The target is a bacterial DUF1937 domain-containing protein: MKKIYLAIPYTHEDASVREFRFELANQVTAKLINEGNIVYSPISSSHPLVKYGLPGHWDYWKEFDEFFIGVCDELHVVKADGWKQSTGVQAEIKIAETLGKPVIFIDVLDGDMVGV

The starting binder is a nanobody, numbered sequentially along its chain: QVQLVESGGGSAQPGGSLRLSCAVSGSGFDPLNMGWFRQAPGKQRELVARIFMSSGRTNYADSVKGRFTISRDNGWNTVYLQSNSLKPEDSAVYYCNVFVFSNTELVIYNYWGQGTQVTVSS

Co-folded model of the target and the binder:
Amino acid sequence: MKKIYLAIPYTHEDASVREFRFELANQVTAKLINEGNIVYSPISSSHPLVKYGLPGHWDYWKEFDEFFIGVCDELHVVKADGWKQSTGVQAEIKIAETLGKPVIFIDVLDGDMVGV
Amino acid sequence: QVQLVESGGGSAQPGGSLRLSCAVSGSGFDPLNMGWFRQAPGKQRELVARIFMSSGRTNYADSVKGRFTISRDNGWNTVYLQSNSLKPEDSAVYYCNVFVFSNTELVIYNYWGQGTQVTVSS
């Protein structure tokens, strides 16, 4: 059993992309919990709150993220499109590295198209 | 080991209908979501509709809301796009897309179909 902080790119101009990223975070979180872990997913927590007038950008949430990374054992990063360019994801990786916590990547790969 | 088979493309008159199907086969995966994208010549590939397999939630592009409906069968391995009130601007190659979790790795796989042409005469 590990305490996992799950990072995923979220911010995008297209709301349908944000909904996709939110649901992907939920699905990965559920899988990791079913494997016997404690999981914190900041996107799963914050996305539903944006409609109540809270900002969705990293600068607003960074103290929350620093606190929760500090209490977790590992950072898991979903390498969804845009993860390298995500200010939030890159900041979360740097925090984990500074604290000496492992960063585990969950790859998002093109499937095998051979045989289609 | 996932395979996608698209069908249902073809020609239609303005105001007509087509039903696209995408069957997913293979083992060792858990489906997360499936969807349809389209690409017209000279344009970027764009989302048309997506369904999340666990929740049943759907998303639609604004350009197709009220005209297109995405659904899935009871076995959750086939996804349909019912495309009504077709317009010439709906003409494009339509691609099925699926995201799956591997049952044996901590990896998400993204699969695309080969595409099926939809042509709405002007």
């Amino acid at each position: 059993m590990k305490k996992i902080y799950l990072a995923i790119p979220y911010t995008h101009e297209d709301a349908s992309v944000r909904e996709f990223r939110f649901e992907l975070a939920n699905q990965v979180t559920a899988k990791l919990i079913n494997e016997g872990n404690i999981v914190y997913s900041p996107i799963s927590s914050s996305h539903p709150l944006v409609k109540y007038g809270l900002p969705g950008h990293w600068d607003y949430w960074k103290e929350f993220d620093e606190f929760f990374i500090g209490v977790c054992d590992e950072l898991h990063v979903v390498k969804a499109d845009g993860w390298k360019q995500s200010t939030g994801v890159q900041a979360e990786i740097k925090i984990a590295e500074t604290l000496g916590k492992p960063v585990i990547f969950i790859d998002v790969l093109d499937g095998d198209m051979v045989g289609v | 080991q996932v395979q996608l088979v698209e069908s249902g493309g073809g020609s239609a008159q303005p105001g007509g209908s087509l039903r696209l199907s995408c069957a997913v086969s293979g083992s060792g995966f858990d489906p997360l979501n499936m969807g349809w994208f389209r690409q017209a010549p000279g344009k970027q590939r764009e989302l048309v509709a997506r369904i999340f397999m666990s929740s049943g939630r759907t998303n639609y592009a604004d350009s197709v809301k009220g005209r297109f409906t995405i659904s899935r069968d009871n076995g959750w391995n086939t996804v349909y796009l019912q495309s009504n009130s077709l317009k010439p601007e709906d003409s494009a190659v339509y691609y099925c897309n699926v995201f799956v979790f591997s049952n044996t790795e901590l990896v998400i796989y993204n699969y695309w179909g080969q595409g099926t042409q939809v042509t709405v005469s002007s």

Every structure and outcome here is a computed prediction, and none has been measured in the laboratory.

A quick computational pass on Asn33Ala/Phe99Ile/Phe101Met/Val107Arg suggests that it is binding-neutral. In the binder's CDR3, Ile99 keeps target Phe20 but lets go of Val108, Met101 still covers target Val28 and Lys31, and Arg107 keeps target Leu109 but not Asp107. In CDR1, Ala33 gives up only faint contacts. The starting design remains the template, the sequence on which the next variant is built.

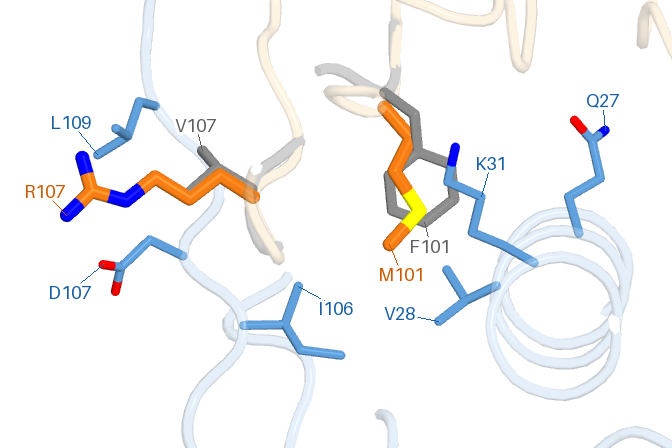
Phe101Met and Val107Arg near target Val28, Lys31, Asp107 and Leu109, with old side chains gray, new ones orange and target residues blue. Each close-up shows one of several predicted models, with close polar atoms joined by dashes; the text follows the consensus of the predictions, so the two can differ.

The Leu32Tyr/Ser102Gly variant looks like a far worse binder than the template in the prediction, and is dropped. Binder Leu32 rests against target Gln27 and makes a backbone hydrogen bond to it, while Ser102 only grazes target Lys31. The variant cannot be placed reliably on the target. Tyrosine may be too bulky here, or glycine may loosen CDR3.

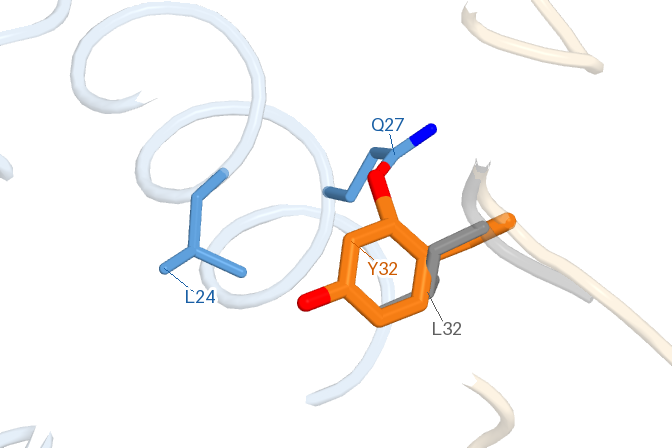
Leu32Tyr beside target Leu24 and Gln27.

Our model suggests that Asn59Tyr/Ser102Asn hinders recognition of the target, so the template stands. In CDR2, Tyr59 exchanges a faint contact with target Ser16 for packing against Glu19 and Glu23. Binder Asn102 has no lasting partner, though its neighbor Asn103 gains a hydrogen bond to target Glu35. These added contacts do not explain the decline.

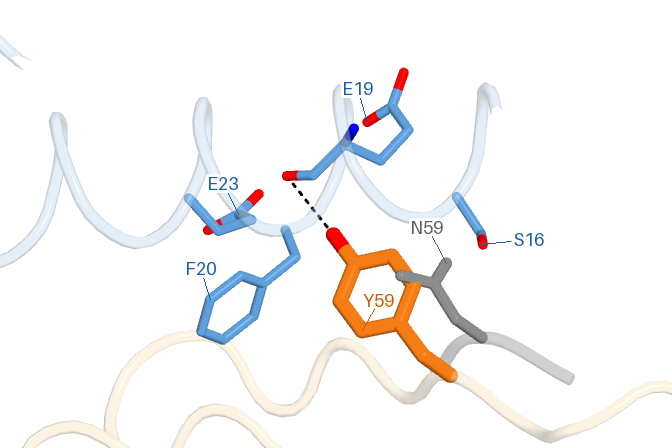
Asn59Tyr with target Ser16, Glu19, Phe20 and Glu23.

On a quick modelled pass, Phe99Tyr/Tyr111Leu seems to help binding, and it becomes the template. Tyr99 keeps an aromatic ring against target Phe20 while losing Val108. At the end of CDR3, Leu111 retains target Gly111 and adds Val116, a natural partner for an aliphatic side chain. Elsewhere, binder Leu4 meets target Met113, and binder Asn103 and Asn110 hydrogen-bond to target Lys31 and Asp110, respectively. Neither substitution can be credited alone.

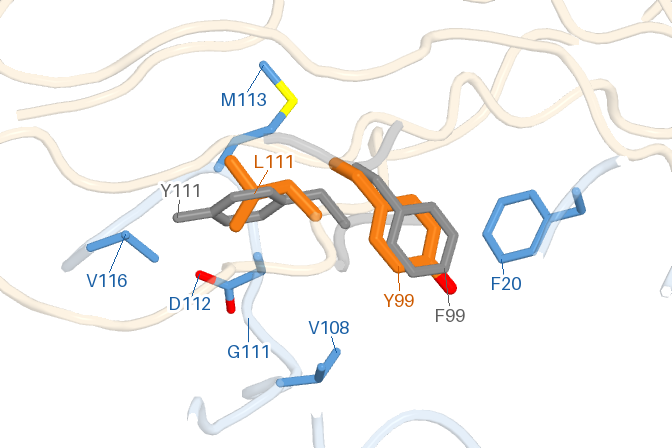
Phe99Tyr and Tyr111Leu with target Phe20, Val108, Gly111 and Val116.

The Ser54Pro/Phe101Ile/Ser102Pro/Leu111Tyr variant is predicted to be a better binder than the template, and all four substitutions are carried forward. Ile101 keeps target Lys31 but loses Val28, and the restored Tyr111 keeps target Gly111 but loses Val116. Pro54 has no stable contact, and Pro102 merely brushes target Lys31. The gains lie in CDR2, where Met53, Arg57 and Asn59 engage target Gln27, Glu23 and Ser16, respectively, although some contacts elsewhere disappear. The prolines may help by stiffening their loops, but this variant does not isolate them.

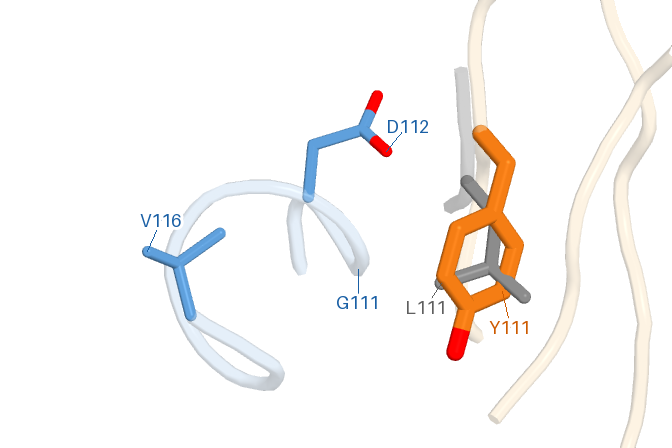
Leu111Tyr near target Gly111, Asp112 and Val116.

Modelling suggests that Asn33Ala/Arg57Ser/Val107Arg impairs recognition, and it is set aside. Binder Arg57 forms salt bridges with Glu19 and Glu23, one turn apart on a target helix. The short, neutral serine makes neither, and Arg107 instead bridges to target Asp107. Asn33Ala and Val107Arg both appeared in the neutral first variant, so losing Arg57 is the likeliest cause, though the template has since changed.

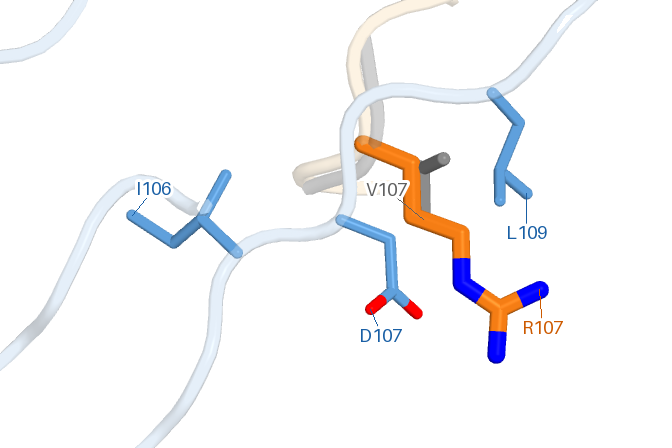
Val107Arg against target Ile106, Asp107 and Leu109.

A quick calculation on Phe52His/Asn59Ser/Ile108Tyr indicates that it hurts binding badly, leaving the template unchanged. Binder Phe52 lies against target Phe20 and Glu23, and Asn59 against target Ser16. Binder Ile108 contacts target Leu24 and Val108, while its backbone pairs, as in a beta sheet, with target Asp107 and Leu109. No dependable complex emerges for the variant. More polar rings at 52 and 108 may suit these largely hydrophobic contacts poorly.

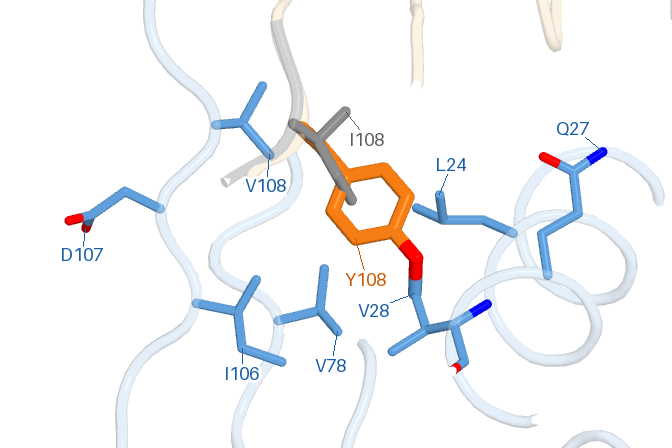
Ile108Tyr among target Leu24, Val28, Ile106 and Val108.

As modelled, the Met53Gln/Ser55Asp/Tyr109His/Tyr111Ser variant looks like a much weaker binder than the template and is discarded. Gln53 loses the backbone hydrogen bond to target Gln27, and Asp55 puts a negative charge where serine skimmed the acidic target Glu23. In CDR3, the tyrosines together covered target Leu109, Gly111 and Val114, whereas His109 only grazes Leu109 and Ser111 has no lasting contact. Lost aromatic surface is a plausible part of the cost.

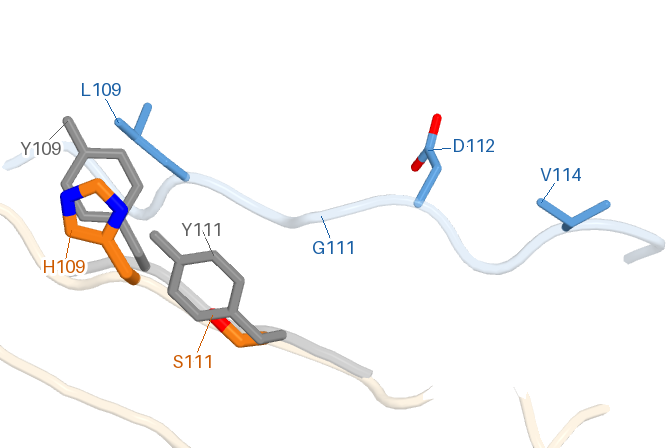
Tyr109His and Tyr111Ser with target Leu109, Gly111, Asp112 and Val114.

Our model suggests that Pro102Tyr/Leu106Asp/Val107Gly/Tyr111Asp greatly hinders recognition, so the template is kept. Binder Leu106 nestles among target Lys31, Leu32 and Ile106, and aspartate abandons this largely nonpolar site. Gly107 has no side chain to lay against target Leu109, and Asp111 scarcely reaches target Gly111. Tyr102 gains a backbone hydrogen bond to target Lys31, but the whole nanobody shifts, possibly because CDR3 has lost hydrophobic anchors.

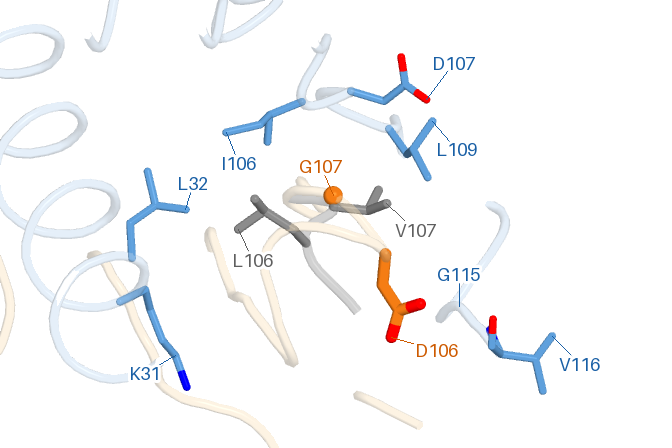
Leu106Asp and Val107Gly near target Lys31, Leu32, Ile106 and Leu109.

At a quick pass, Pro31Ile/Tyr99Phe/Ile101Met seems neutral for predicted binding, and it is not adopted. Binder position 31 has no persistent contact either way, Phe99 still meets target Phe20, and Met101 still meets target Lys31. Hydrogen bonds from binder Asn110 and Trp112 lapse without an evident net cost. The hydroxyl of Tyr99 appears dispensable in this setting.

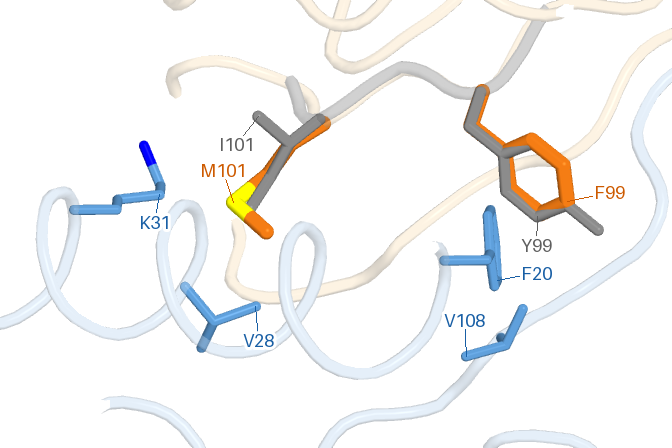
Tyr99Phe and Ile101Met with target Phe20, Val28, Lys31 and Val108.

The Pro31Ile/Leu32Thr/Asn110Gln variant looks like a better binder in the prediction and takes over as the template. Ile31 makes no lasting contact, and the smaller Thr32 preserves both packing and the backbone hydrogen bond with target Gln27. Gln110 keeps the backbone pairing with target Leu109 and Gly111, but lacks asparagine's additional bond to Leu109. Meanwhile, binder Ser55 gains a hydrogen bond to target Glu23, and Leu106 reaches target Val28. The benefit may therefore come indirectly, from how the loops settle.

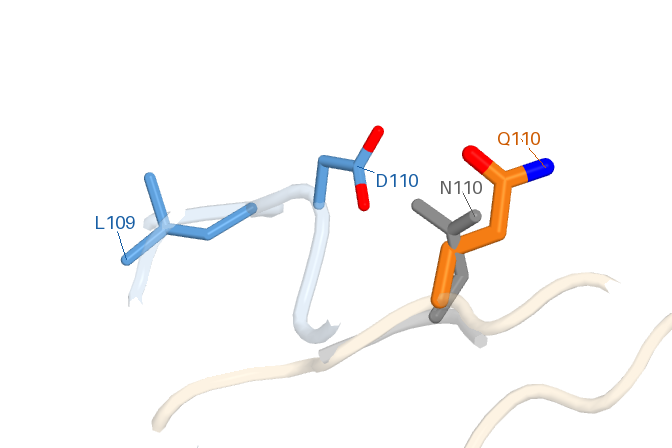
Asn110Gln beside target Leu109 and Asp110.

The model indicates that Ile108Trp/Tyr109Trp/Gln110Arg severely impairs recognition, and the template stays. Trp108 adds contacts with target Gln27 and Val28, and Arg110 forms salt bridges with target Asp81 and Asp110. However, Trp109 loses target Val114 and Val116, and the newly gained contacts of binder Ser55 and Leu106 vanish. The larger side chains may disturb the surrounding fit even as they make contacts of their own.

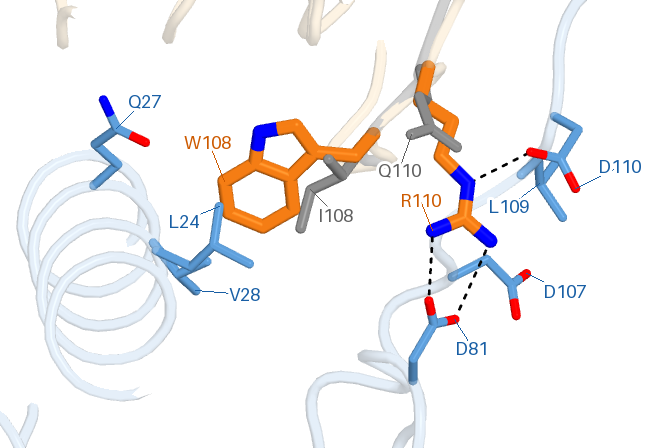
Ile108Trp and Gln110Arg with target Leu24, Gln27, Val28, Asp81 and Asp110.

A quick computed look at Phe52Met/Ser55Tyr suggests that it hurts binding sharply, and it is dropped. Met52 still touches target Phe20 and Glu23, but cannot offer ring-to-ring packing. Tyr55 loses serine's hydrogen bond to target Glu23, and in CDR3, Tyr109 and Tyr111 both release target Val116. Either substitution could be responsible.

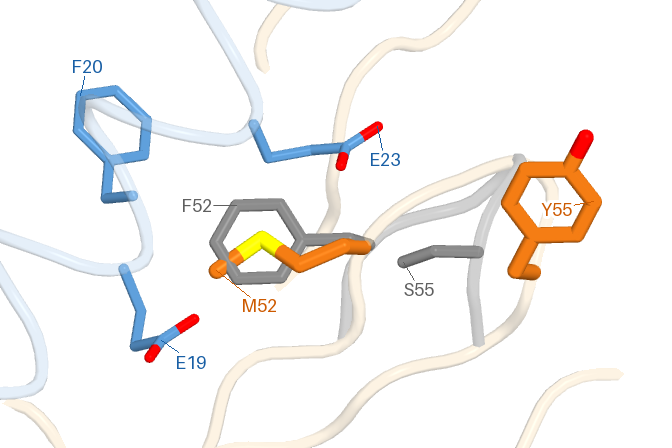
Phe52Met and Ser55Tyr facing target Glu19, Phe20 and Glu23.

The Tyr99Phe/Glu105Ser/Tyr111Thr variant is expected to bind less well than the template, which is retained. Phe99 keeps target Phe20, and binder position 105 remains marginal to the interface. Thr111 hydrogen-bonds to the backbone of target Gly111, but gives up tyrosine's packing and its bond to the Val116 backbone. Binder Tyr109 also loses much of its packing. Since Tyr99Phe was part of a neutral variant earlier, position 111 is the stronger suspect.

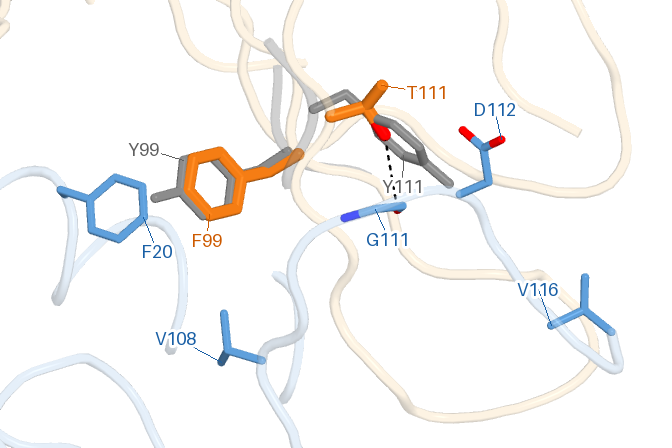
Tyr99Phe and Tyr111Thr near target Phe20, Gly111 and Val116.

Our model suggests that Thr32Tyr/Phe52Val/Ser55Tyr/Ile108Phe strongly hinders recognition, so none of it is kept. Large rings replace the binder residues facing target Gln27, Glu23 and Leu24, while position 52 loses its ring against target Phe20. Crowding is plausible, but the modelled complex is too uncertain to show what the new side chains do.

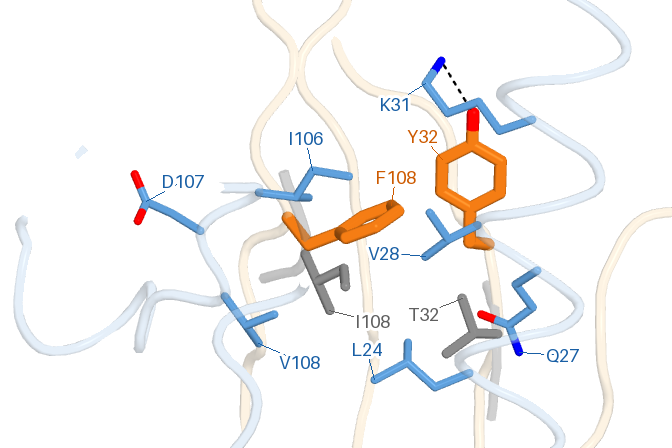
Thr32Tyr and Ile108Phe with target Leu24, Gln27, Val28 and Val108.

On a quick pass, Ser55Ala/Arg57Lys/Asn103Thr/Tyr109Asn seems to hurt predicted binding, and the template holds. Ala55 lacks the hydroxyl that bonded to target Glu23, and Lys57 bridges only to target Glu19, so Glu23 loses both polar partners. Thr103 remains at the fringe, by target Lys31. Asn109 only brushes target Leu109, where tyrosine also spread over Gly111, Val114 and Val116. Both loops probably contribute to the decline.

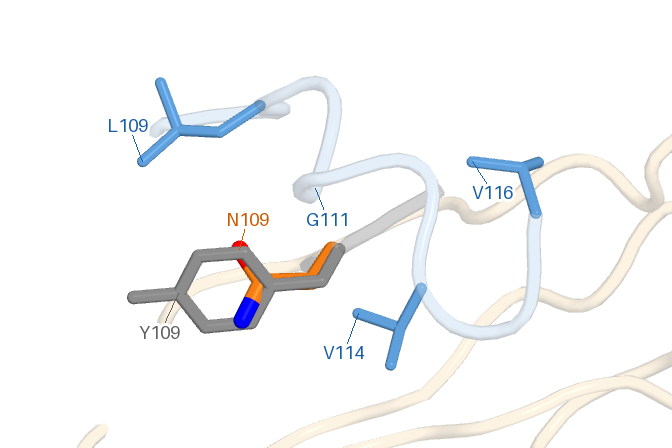
Tyr109Asn over target Leu109, Gly111, Val114 and Val116.

The Tyr99Leu/Tyr111Glu variant looks, by computation, like a far worse binder than the template and is rejected. Leu99 still contacts target Phe20. Glu111 leaves target Gly111 and Val116 for Asp112 and Met113, bringing its negative charge close to that of Asp112, and binder Trp112 loses its backbone hydrogen bond to that aspartate. Repulsion is a reasonable inference, though losing the ring at 99 may also matter.

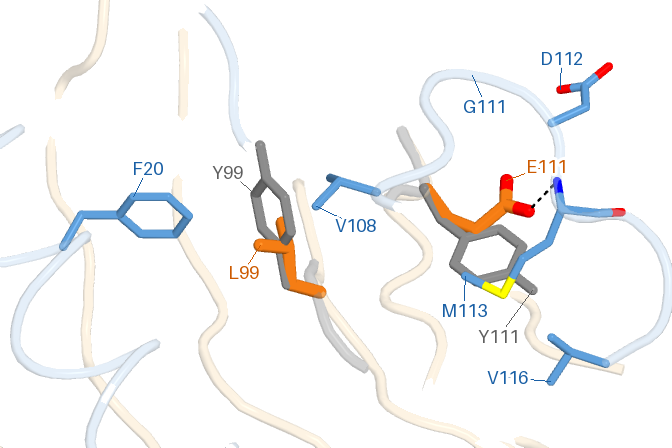
Tyr99Leu and Tyr111Glu with target Phe20, Asp112, Met113 and Val116.

The best design overall thus carries Pro31Ile/Leu32Thr/Ser54Pro/Phe99Tyr/Phe101Ile/Ser102Pro/Asn110Gln. It is predicted to bind far better than the starting nanobody, with a confidently modelled interface.

Its sequence is: QVQLVESGGGSAQPGGSLRLSCAVSGSGFDITNMGWFRQAPGKQRELVARIFMPSGRTNYADSVKGRFTISRDNGWNTVYLQSNSLKPEDSAVYYCNVYVIPNTELVIYQYWGQGTQVTVSS

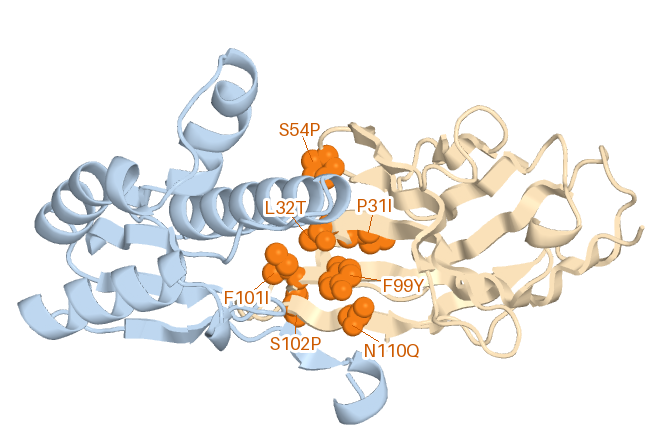
The final complex, with the target pale blue, the binder pale orange and side chains that differ from the start as orange spheres.

Against this target, the predictions favor a CDR3 whose backbone at 108 and 110 pairs with target Asp107, Leu109 and Gly111. They prefer medium-sized hydrophobic side chains at binder positions 106 to 108, and tyrosines at 109 and 111 to cover the target's C-terminal stretch, although leucine also serves at 111. Binder positions 99 and 101 appear to accept several aromatic or aliphatic residues. Along the target's helix, the favored binder residues are an aromatic Phe52 against Phe20, a small polar Ser55 and a positive Arg57 toward the Glu19 and Glu23 patch, and threonine or leucine at 32 beside Gln27.

The predictions disfavor variants with large rings at binder positions 32, 55 or 108, acids at 106 or 111, smaller polar residues at 109 or 111, or replacements for Phe52 or Arg57. Because the substitutions always come in groups, each of these preferences remains an inference.